Student: The target is a holo-[acyl-carrier-protein] synthase from unclassified Gammaproteobacteria: MIYGIGSDIVKISRIKKIFDIYSDNFAIRILLKEELIKFYESNNKVRFLAMRFAAKEAIVKAMGTGLSKGIWLKDIGIDQDDKGKPFVIFSDKGMKIKESLGIGSSYISLSDDDGLVVAFSVLMSLGKR

The starting binder is a nanobody: QVQLQESGGGLVQAGGSLRLSCAASGRTLSNFDVAWFRQTPGKEREFVAAIGSSGGRPLYADSVKGRLTISRGNAKNTVSLQMNVLKPDDTAVYYCAAWEADEPLPNVYWGQGTQVTVSS

Predicted complex (target, then binder):
């Protein structure tokens, strides 16, 4: 059963403006430590941040059925499997909140074109427990 | 308010070792994530290593795995970077940064940097 869905659209140019002002501090504030490694390795840091920002916002929206309590962008991360498919990871705090809300499987899809990033998330309900 | 100061940089021959230290004043680092970065002139800043406040496994860039070890010295309010088998490519200014682990929009504190030079 679906717990919630969320989407977000981000202009890469908006992220560029923020990054031009705050640089590494913006990345540190929104990325999990595991994501920071990938960010510094990225050839297009602004696009990396835009993709992550959109994904995190979509997931937060999907979690916020009623009220999402205490979850922040830095509690949600995106990684890739061995086939390059994106999947959601959580900080220790984010995992506890996800579990307390009864959220099971978490899914994310991303696309970008013409300076825009679109993210879409589906969160499944954890069964009876 | 947190103030960070790096120390332990210097000139060393290839294959040698150095131990960098990041000392904090103002507040304890016990609730902070801490990371080391490095930068050579004309290049972008590079991630080196990170250690979390909650005692998880440290994280390392692939270029330094097996040669560098990050650790906490909570009694002295420091985070250290042990650097072994140094290579000329490790030459850079090394910076530490710290931010509160559980804050939604943490302030990020940076040190002023310490120079490491590895000669061939």
């Amino acid at each position: 059963m679906i717990y919630g869905i969320g989407s977000d659209i981000v202009k890469i140019s908006r992220i560029k403006k923020i990054f031009d002002i705050y640089s590494d501090n913006f990345a540190i504030r929104i990325l999990l430590k595991e994501e920071l490694i990938k960010f510094y390795e990225s050839n297009n840091k602004v696009r990396f941040l835009a993709m992550r920002f959109a994904a995190k916002e979509a997931i937060v929206k999907a979690m916020g059925t009623g009220l999402s309590k205490g979850i922040w962008l830095k509690d949600i991360g995106i990684d890739q499997d061995d086939k390059g498919k994106p999947f959601v990871i959580f900080s220790d705090k984010g995992m506890k909140i996800k579990e307390s809300l009864g959220i099971g499987s978490s899914y994310i899809s991303l696309s970008d074109d013409d300076g825009l990033v679109v993210a879409f998330s589906v969160l499944m309900s954890l069964g009876k427990r | 308010q947190v103030q960070l100061q790096e120390s332990g940089g210097g000139l060393v021959q290839a294959g040698g070792s150095l131990r960098l230290s990041c000392a904090a004043s103002g507040r304890t680092l016990s609730n902070f994530d801490v990371a080391w970065f490095r930068q050579t002139p004309g290049k972008e800043r590079e991630f080196v290593a990170a250690i979390g406040s909650s005692g998880g496994r440290p994280l390392y860039a692939d270029s330094v795995k097996g040669r560098l070890t990050i650790s906490r010295g909570n009694a002295k309010n420091t985070v250290s970077l042990q650097m072994n088998v140094l290579k000329p490519d490790d030459t850079a200014v090394y910076y530490c940064a710290a931010w509160e682990a559980d804050e939604p929009l943490p302030n990020v504190y940076w040190g002023q940097g310490t120079q490491v030079t590895v000669s061939s």

Where do they meet?

Tutor: On a mostly helical face of the target. The binder's CDR3 loop reaches target Ile28, Arg29, Trp72 and Lys74, while its framework covers target Ile37 and Tyr40. Numbering is sequential along each chain, not an antibody scheme. Changed residues are always the binder's, and the partners they touch are the target's. All structures and outcomes here are computed and would need experimental confirmation.

Student: Glu103 grazes Lys74, and Pro104 rests on Trp72. If we make E103D and P104F, do we lose affinity?

Tutor: Yes, predicted affinity falls sharply. No reliable pose emerges, so contacts cannot explain why.

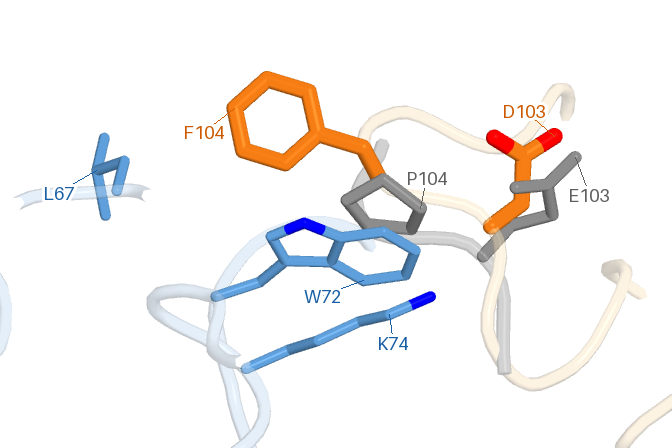
E103D and P104F near target Leu67, Trp72 and Lys74, with old side chains gray, new ones orange and target residues blue. Throughout, dashed lines are the polar contacts of just the one model drawn; the text counts only contacts that most of the models share.

Student: Asp33 forms a salt bridge with Lys33; Leu59 lies against Lys33, Glu34 and Ile37. Would D33N with L59S hurt the grip?

Tutor: Yes, it should weaken binding greatly. Asn33 has no stable partner and Ser59 keeps only Ile37. Losing both charge and greasy surface probably costs.

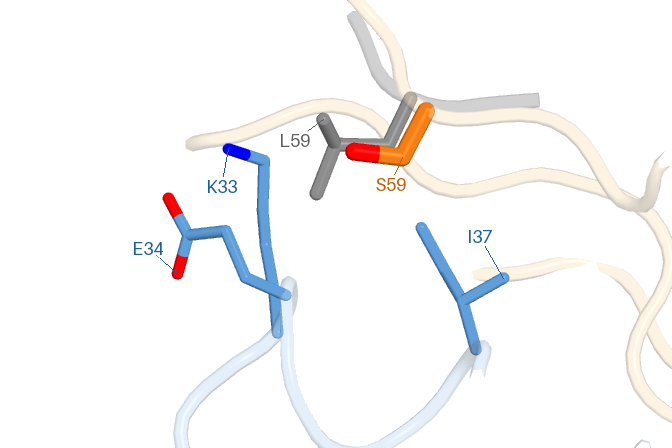
L59S beside target Lys33, Glu34 and Ile37.

Student: Pro106 touches Arg29 and Lys74; Val108 touches Asn25 and Ile28. Tell me whether P106Q with V108K improves affinity.

Tutor: No, predicted affinity drops steeply, with no dependable pose. Polar side chains may suit these packing positions poorly.

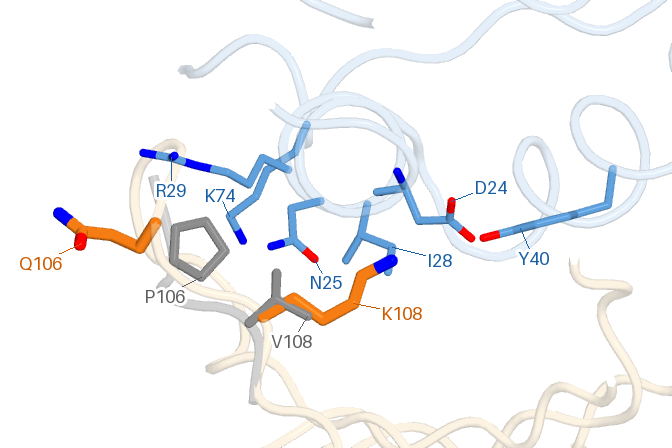
P106Q and V108K, laid onto the earlier pose, near target Asn25, Ile28, Arg29 and Lys74.

Student: Asp33 pairs with Lys33, and Pro106 meets Arg29 and Lys74. With D33Y and P106E, would the binder hold more firmly?

Tutor: No, far less firmly in the prediction, and its placement is uncertain. An acid near basic residues evidently guarantees nothing.

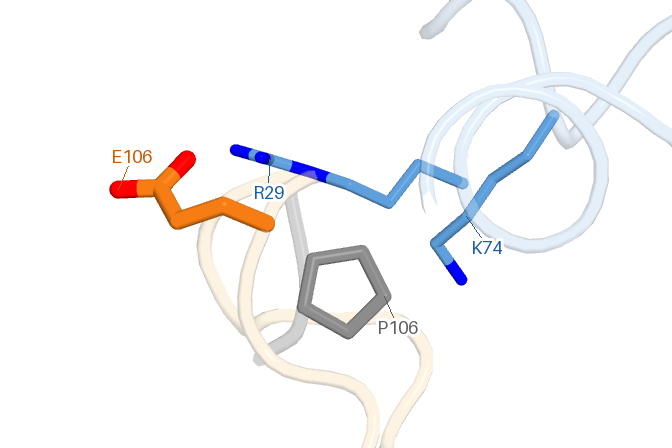
P106E, laid onto the earlier pose, near target Arg29 and Lys74.

Student: Leu105 only brushes Arg29, and Pro106 sits against Arg29 and Lys74. Does L105N with P106L hurt binding?

Tutor: No, it is predicted to help, and this becomes the running best. Leu106 nestles against Tyr22, Phe26 and Arg29, while Asn105 and Glu100 make backbone hydrogen bonds to Arg29. Binder Asp33 trades target Lys33 for Lys74. Leucine reaching an aromatic patch plausibly contributes, though either change could matter.

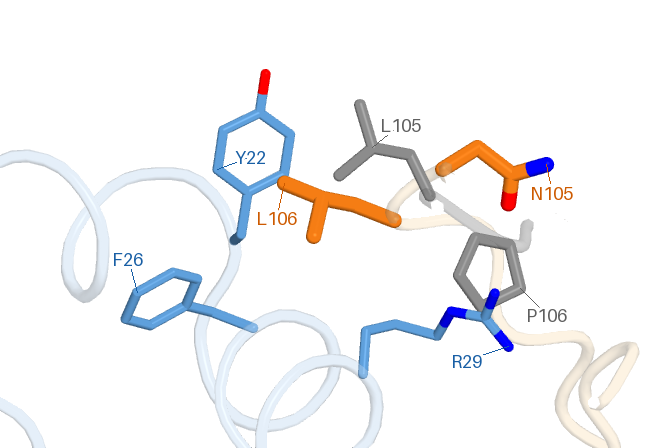
L105N and P106L by target Tyr22, Phe26 and Arg29, with the old binder laid onto the new pose.

Student: Glu103 now has a backbone hydrogen bond to Arg29, and Val108 contacts Asn25, Ile28 and Arg29. If we make E103T and V108A, do we lose affinity?

Tutor: Yes, a large loss is predicted, without a trustworthy pose. Alanine may leave a gap, but threonine could also be responsible.

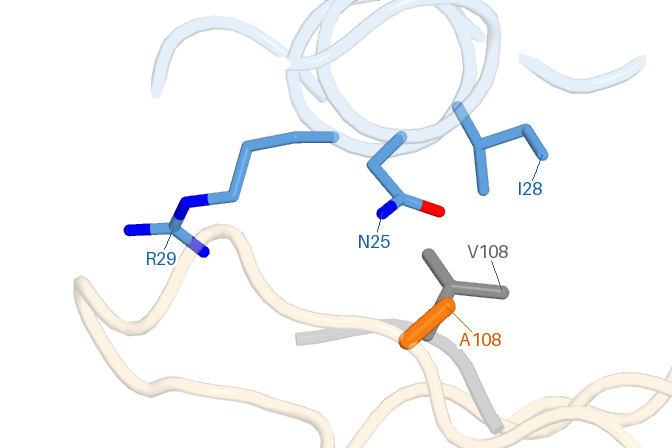
V108A near target Asn25, Ile28 and Arg29.

Student: Asp33 pairs with Lys74, and Glu100 bonds to Arg29 through backbone. Would D33T with E100D hurt the grip?

Tutor: Yes, binding should weaken greatly. The pose is unresolved, though removing the salt bridge is one possible cause.

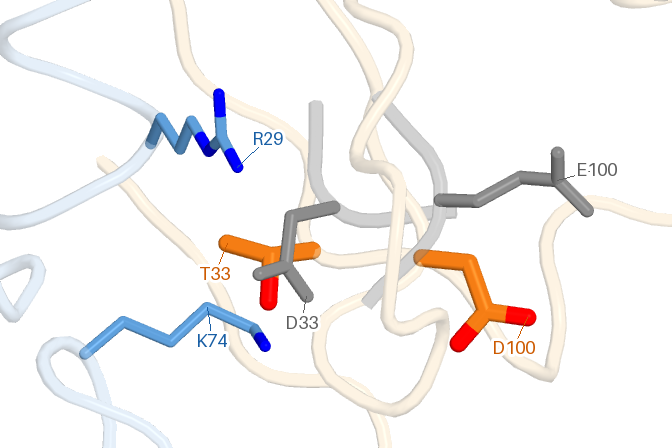
D33T and E100D near target Arg29 and Lys74.

Student: Leu106 covers Tyr22, Phe26 and Arg29; Val108 covers Asn25, Ile28 and Arg29. Do L106F and V108L improve affinity?

Tutor: No, computed affinity plunges, and no convincing pose remains. Both side chains grow, perhaps beyond the available room.

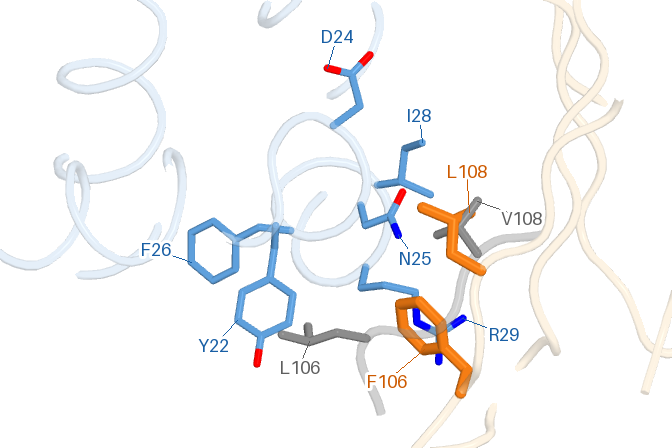
L106F and V108L, laid onto the earlier pose, near target Tyr22, Asn25, Phe26, Ile28 and Arg29.

Student: Gly52 skims Lys33, and Leu106 lies on the aromatic patch. Would G52Y with L106E hold more firmly?

Tutor: No, much less firmly by prediction, with no settled pose. Tyrosine might crowd the interface, or glutamate might suit the patch badly.

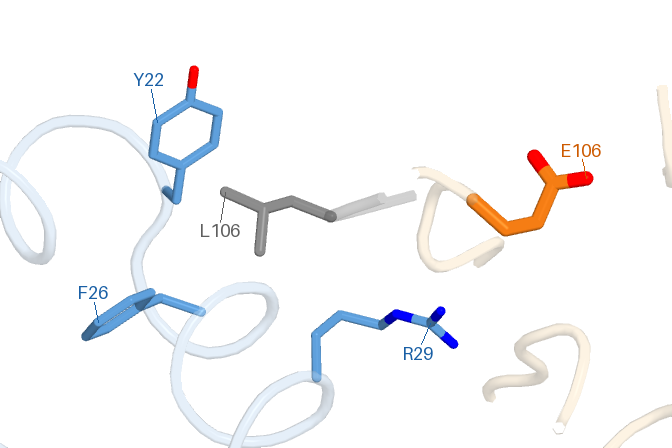
L106E, laid onto the earlier pose, near target Tyr22, Phe26 and Arg29.

Student: Asp33 pairs with Lys74, and Asn107 hardly reaches Arg29. Does D33Y with N107R hurt binding?

Tutor: Yes, badly in the model, which cannot place the binder reliably. Removing an acid and adding a base may be unfavorable near these basic residues.

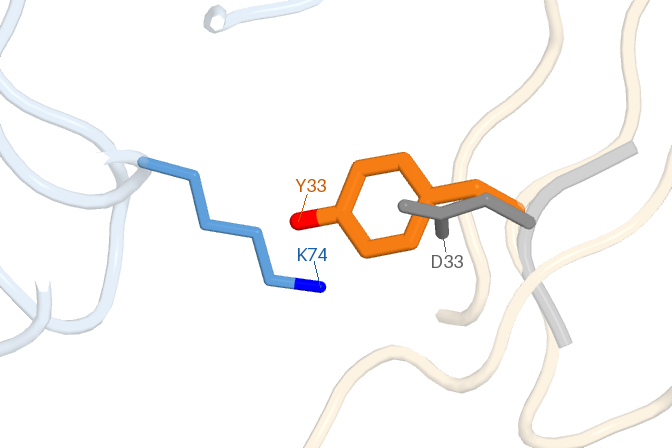
D33Y near target Lys74.

Student: Ala50 just grazes Lys33, and Pro104 rests on Trp72. If we make A50V and P104Y, do we lose affinity?

Tutor: No, we gain predicted affinity, and both join the running best. Val50 presses against Lys33, Tyr104 lies on Trp72, and Asn105 and Asn107 gain hydrogen bonds to Arg29. Fuller packing may steady the loop, but the credit cannot be divided.

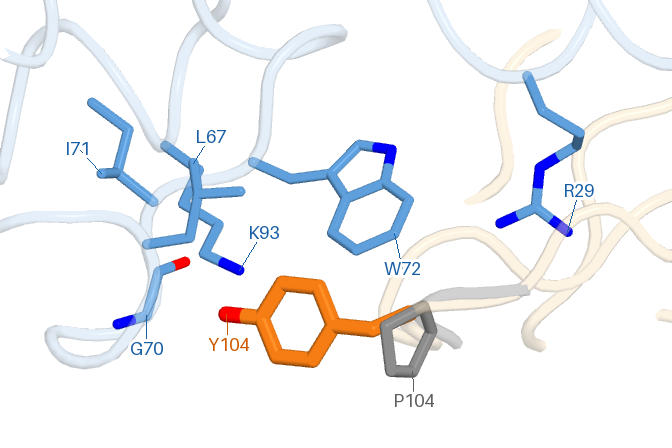
P104Y near target Arg29, Leu67 and Trp72.

Student: Tyr104 contacts Trp72, and Asn107 has a backbone bond to Arg29. Would Y104S with N107E hurt the grip?

Tutor: Yes, it should weaken binding. Neither new residue keeps a stable contact, and Trp99 and Glu100 also lose Arg29, suggesting the loop loosens.

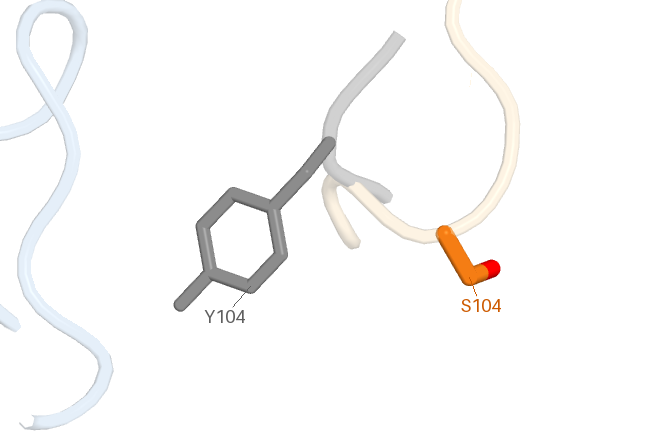
Y104S, with the old binder laid onto the new pose and no target residue close enough to draw.

Student: Leu106 touches Tyr22, Phe26 and Arg29; Val108 touches Asn25, Ile28 and Arg29. Tell me whether L106Y with V108I improves affinity.

Tutor: No, predicted affinity drops heavily. Tyr106 adds hydrogen bonds to Asn25 and Arg29 but loses Phe26, and Ile108 trades Arg29 for Asp24. Ala101 also loses its bond to Lys74. The extra bulk probably shifts the fit.

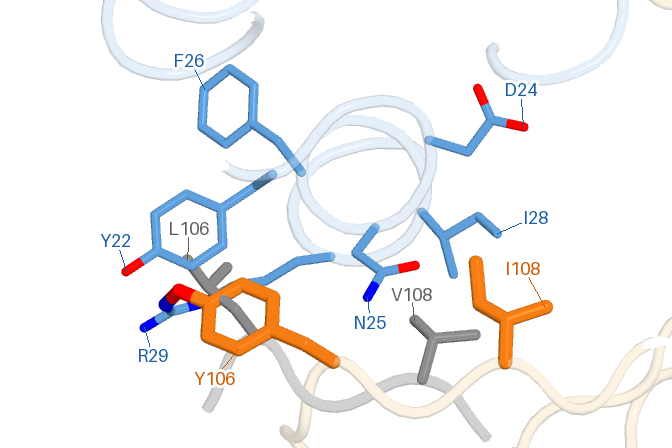
L106Y and V108I near target Tyr22, Asp24, Asn25, Phe26, Ile28 and Arg29.

Student: Ser54 has no regular partner, and Tyr104 lies on Trp72. With S54D and Y104D, would the binder hold more firmly?

Tutor: No, about as firmly in the prediction, so the running best stands. Asp54 approaches the like-charged Asp92, and Asp104 still touches Trp72. A ring at 104 seems dispensable.

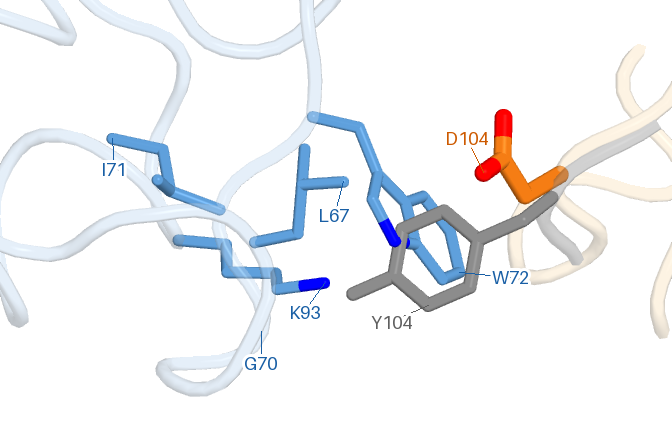
Y104D near target Leu67, Trp72 and Lys93.

Student: Leu59 spans Lys33, Glu34 and Ile37, and Tyr104 meets Trp72. Does L59W with Y104R hurt binding?

Tutor: Yes, it is predicted to hurt. Arg104 keeps Trp72 and hydrogen-bonds to the Leu67 backbone, but Trp59 loses Ile37. That lost hydrophobic contact may outweigh the gain.

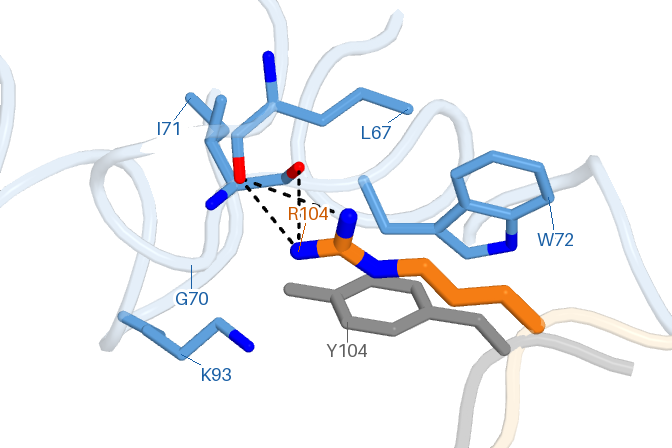
Y104R near target Leu67, Trp72 and Lys93.

Student: Glu100 bonds to Arg29, and Leu106 sits on Tyr22, Phe26 and Arg29. If we make E100Q and L106M, do we lose affinity?

Tutor: No, predicted affinity is kept, though the running best stays. Gln100 retains the backbone bond. Met106 covers the same patch and adds a backbone bond to Asn25, while Asn105 and Asn107 lose bonds to Arg29. Flexible, nonpolar methionine seems a fair substitute for leucine.

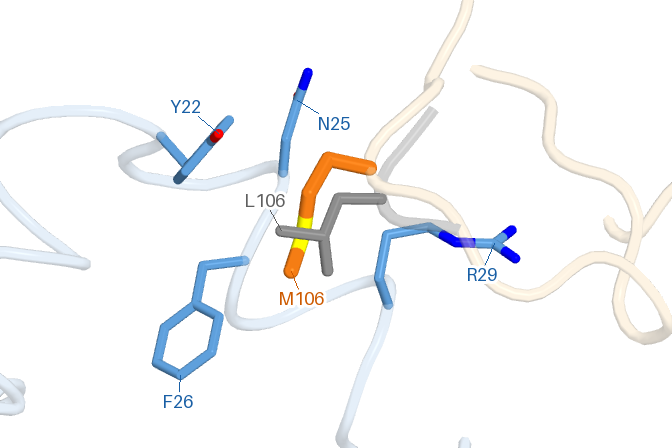
L106M near target Tyr22, Asn25, Phe26 and Arg29.

Student: Val50 contacts Lys33, and Glu100 has that bond to Arg29. Would V50I with E100P hurt the grip?

Tutor: No, binding should hold steady, so neither is carried forward. Both contacts persist. Even proline keeps the bond, suggesting that backbone matters more than charge at 100.

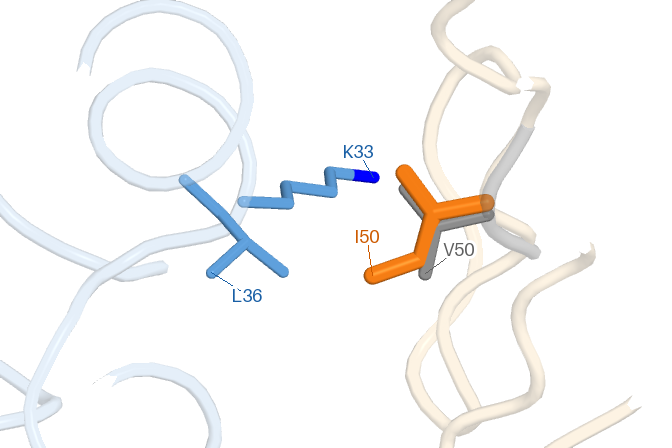
V50I near target Lys33 and Leu36.

Student: Val50 touches Lys33, and Ser54 has no lasting contact. Do V50T and S54Y improve affinity?

Tutor: No, computed affinity is steady, and the running best stands. Threonine, shaped like valine, still meets Lys33, while Tyr54 finds no stable partner.

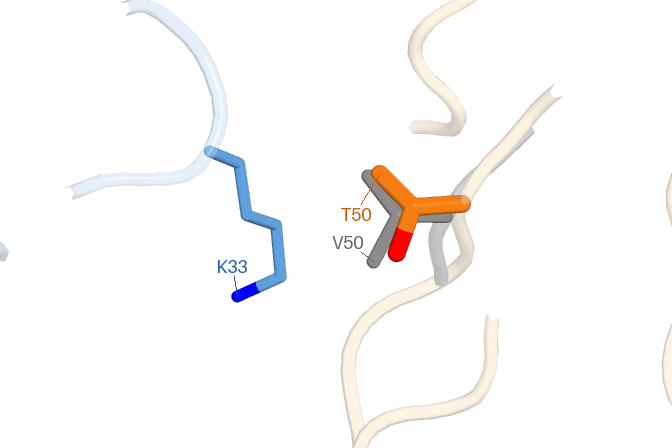
V50T beside target Lys33.

Student: Which design is best overall?

Tutor: The one carrying A50V, P104Y, L105N and P106L. It is predicted to bind far better than the start, with moderate confidence in the interface: QVQLQESGGGLVQAGGSLRLSCAASGRTLSNFDVAWFRQTPGKEREFVAVIGSSGGRPLYADSVKGRLTISRGNAKNTVSLQMNVLKPDDTAVYYCAAWEADEYNLNVYWGQGTQVTVSS

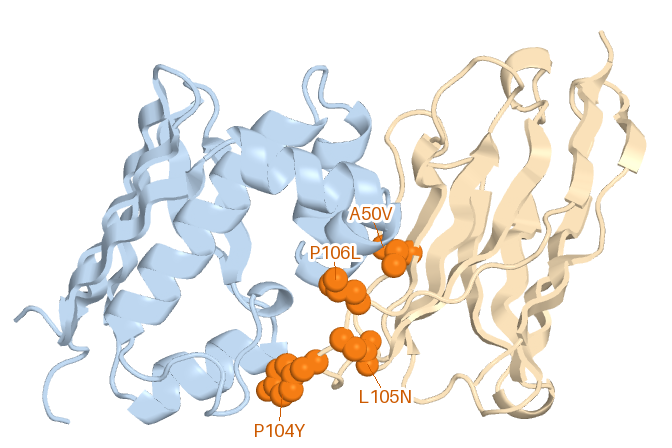
The final complex, target pale blue and binder pale orange, with side chains that differ from the start as orange spheres.

Student: What does this target want from a binder?

Tutor: The predictions favor a CDR3 that surrounds target Arg29 with backbone hydrogen bonds, from binder positions 100, 103, 105 and 107. They favor leucine or methionine at 106 against target Tyr22 and Phe26, valine at 108 against target Ile28, and leucine at 59 reaching target Ile37. Tyrosine or aspartate at 104 can meet target Trp72, and valine, isoleucine or threonine at 50 can meet target Lys33.

Binder Phe37, Phe47, Trp99 and Trp110 supply further packing, and binder Glu44 and Arg45 pair with target Lys45 and Asp24, though none of these is varied.

The predictions argue against aromatic or polar side chains at 106, charges at 107, and replacing binder Asp33, Leu59, Glu103 or Val108. Since changes always come in pairs, each warning about a single position remains an inference.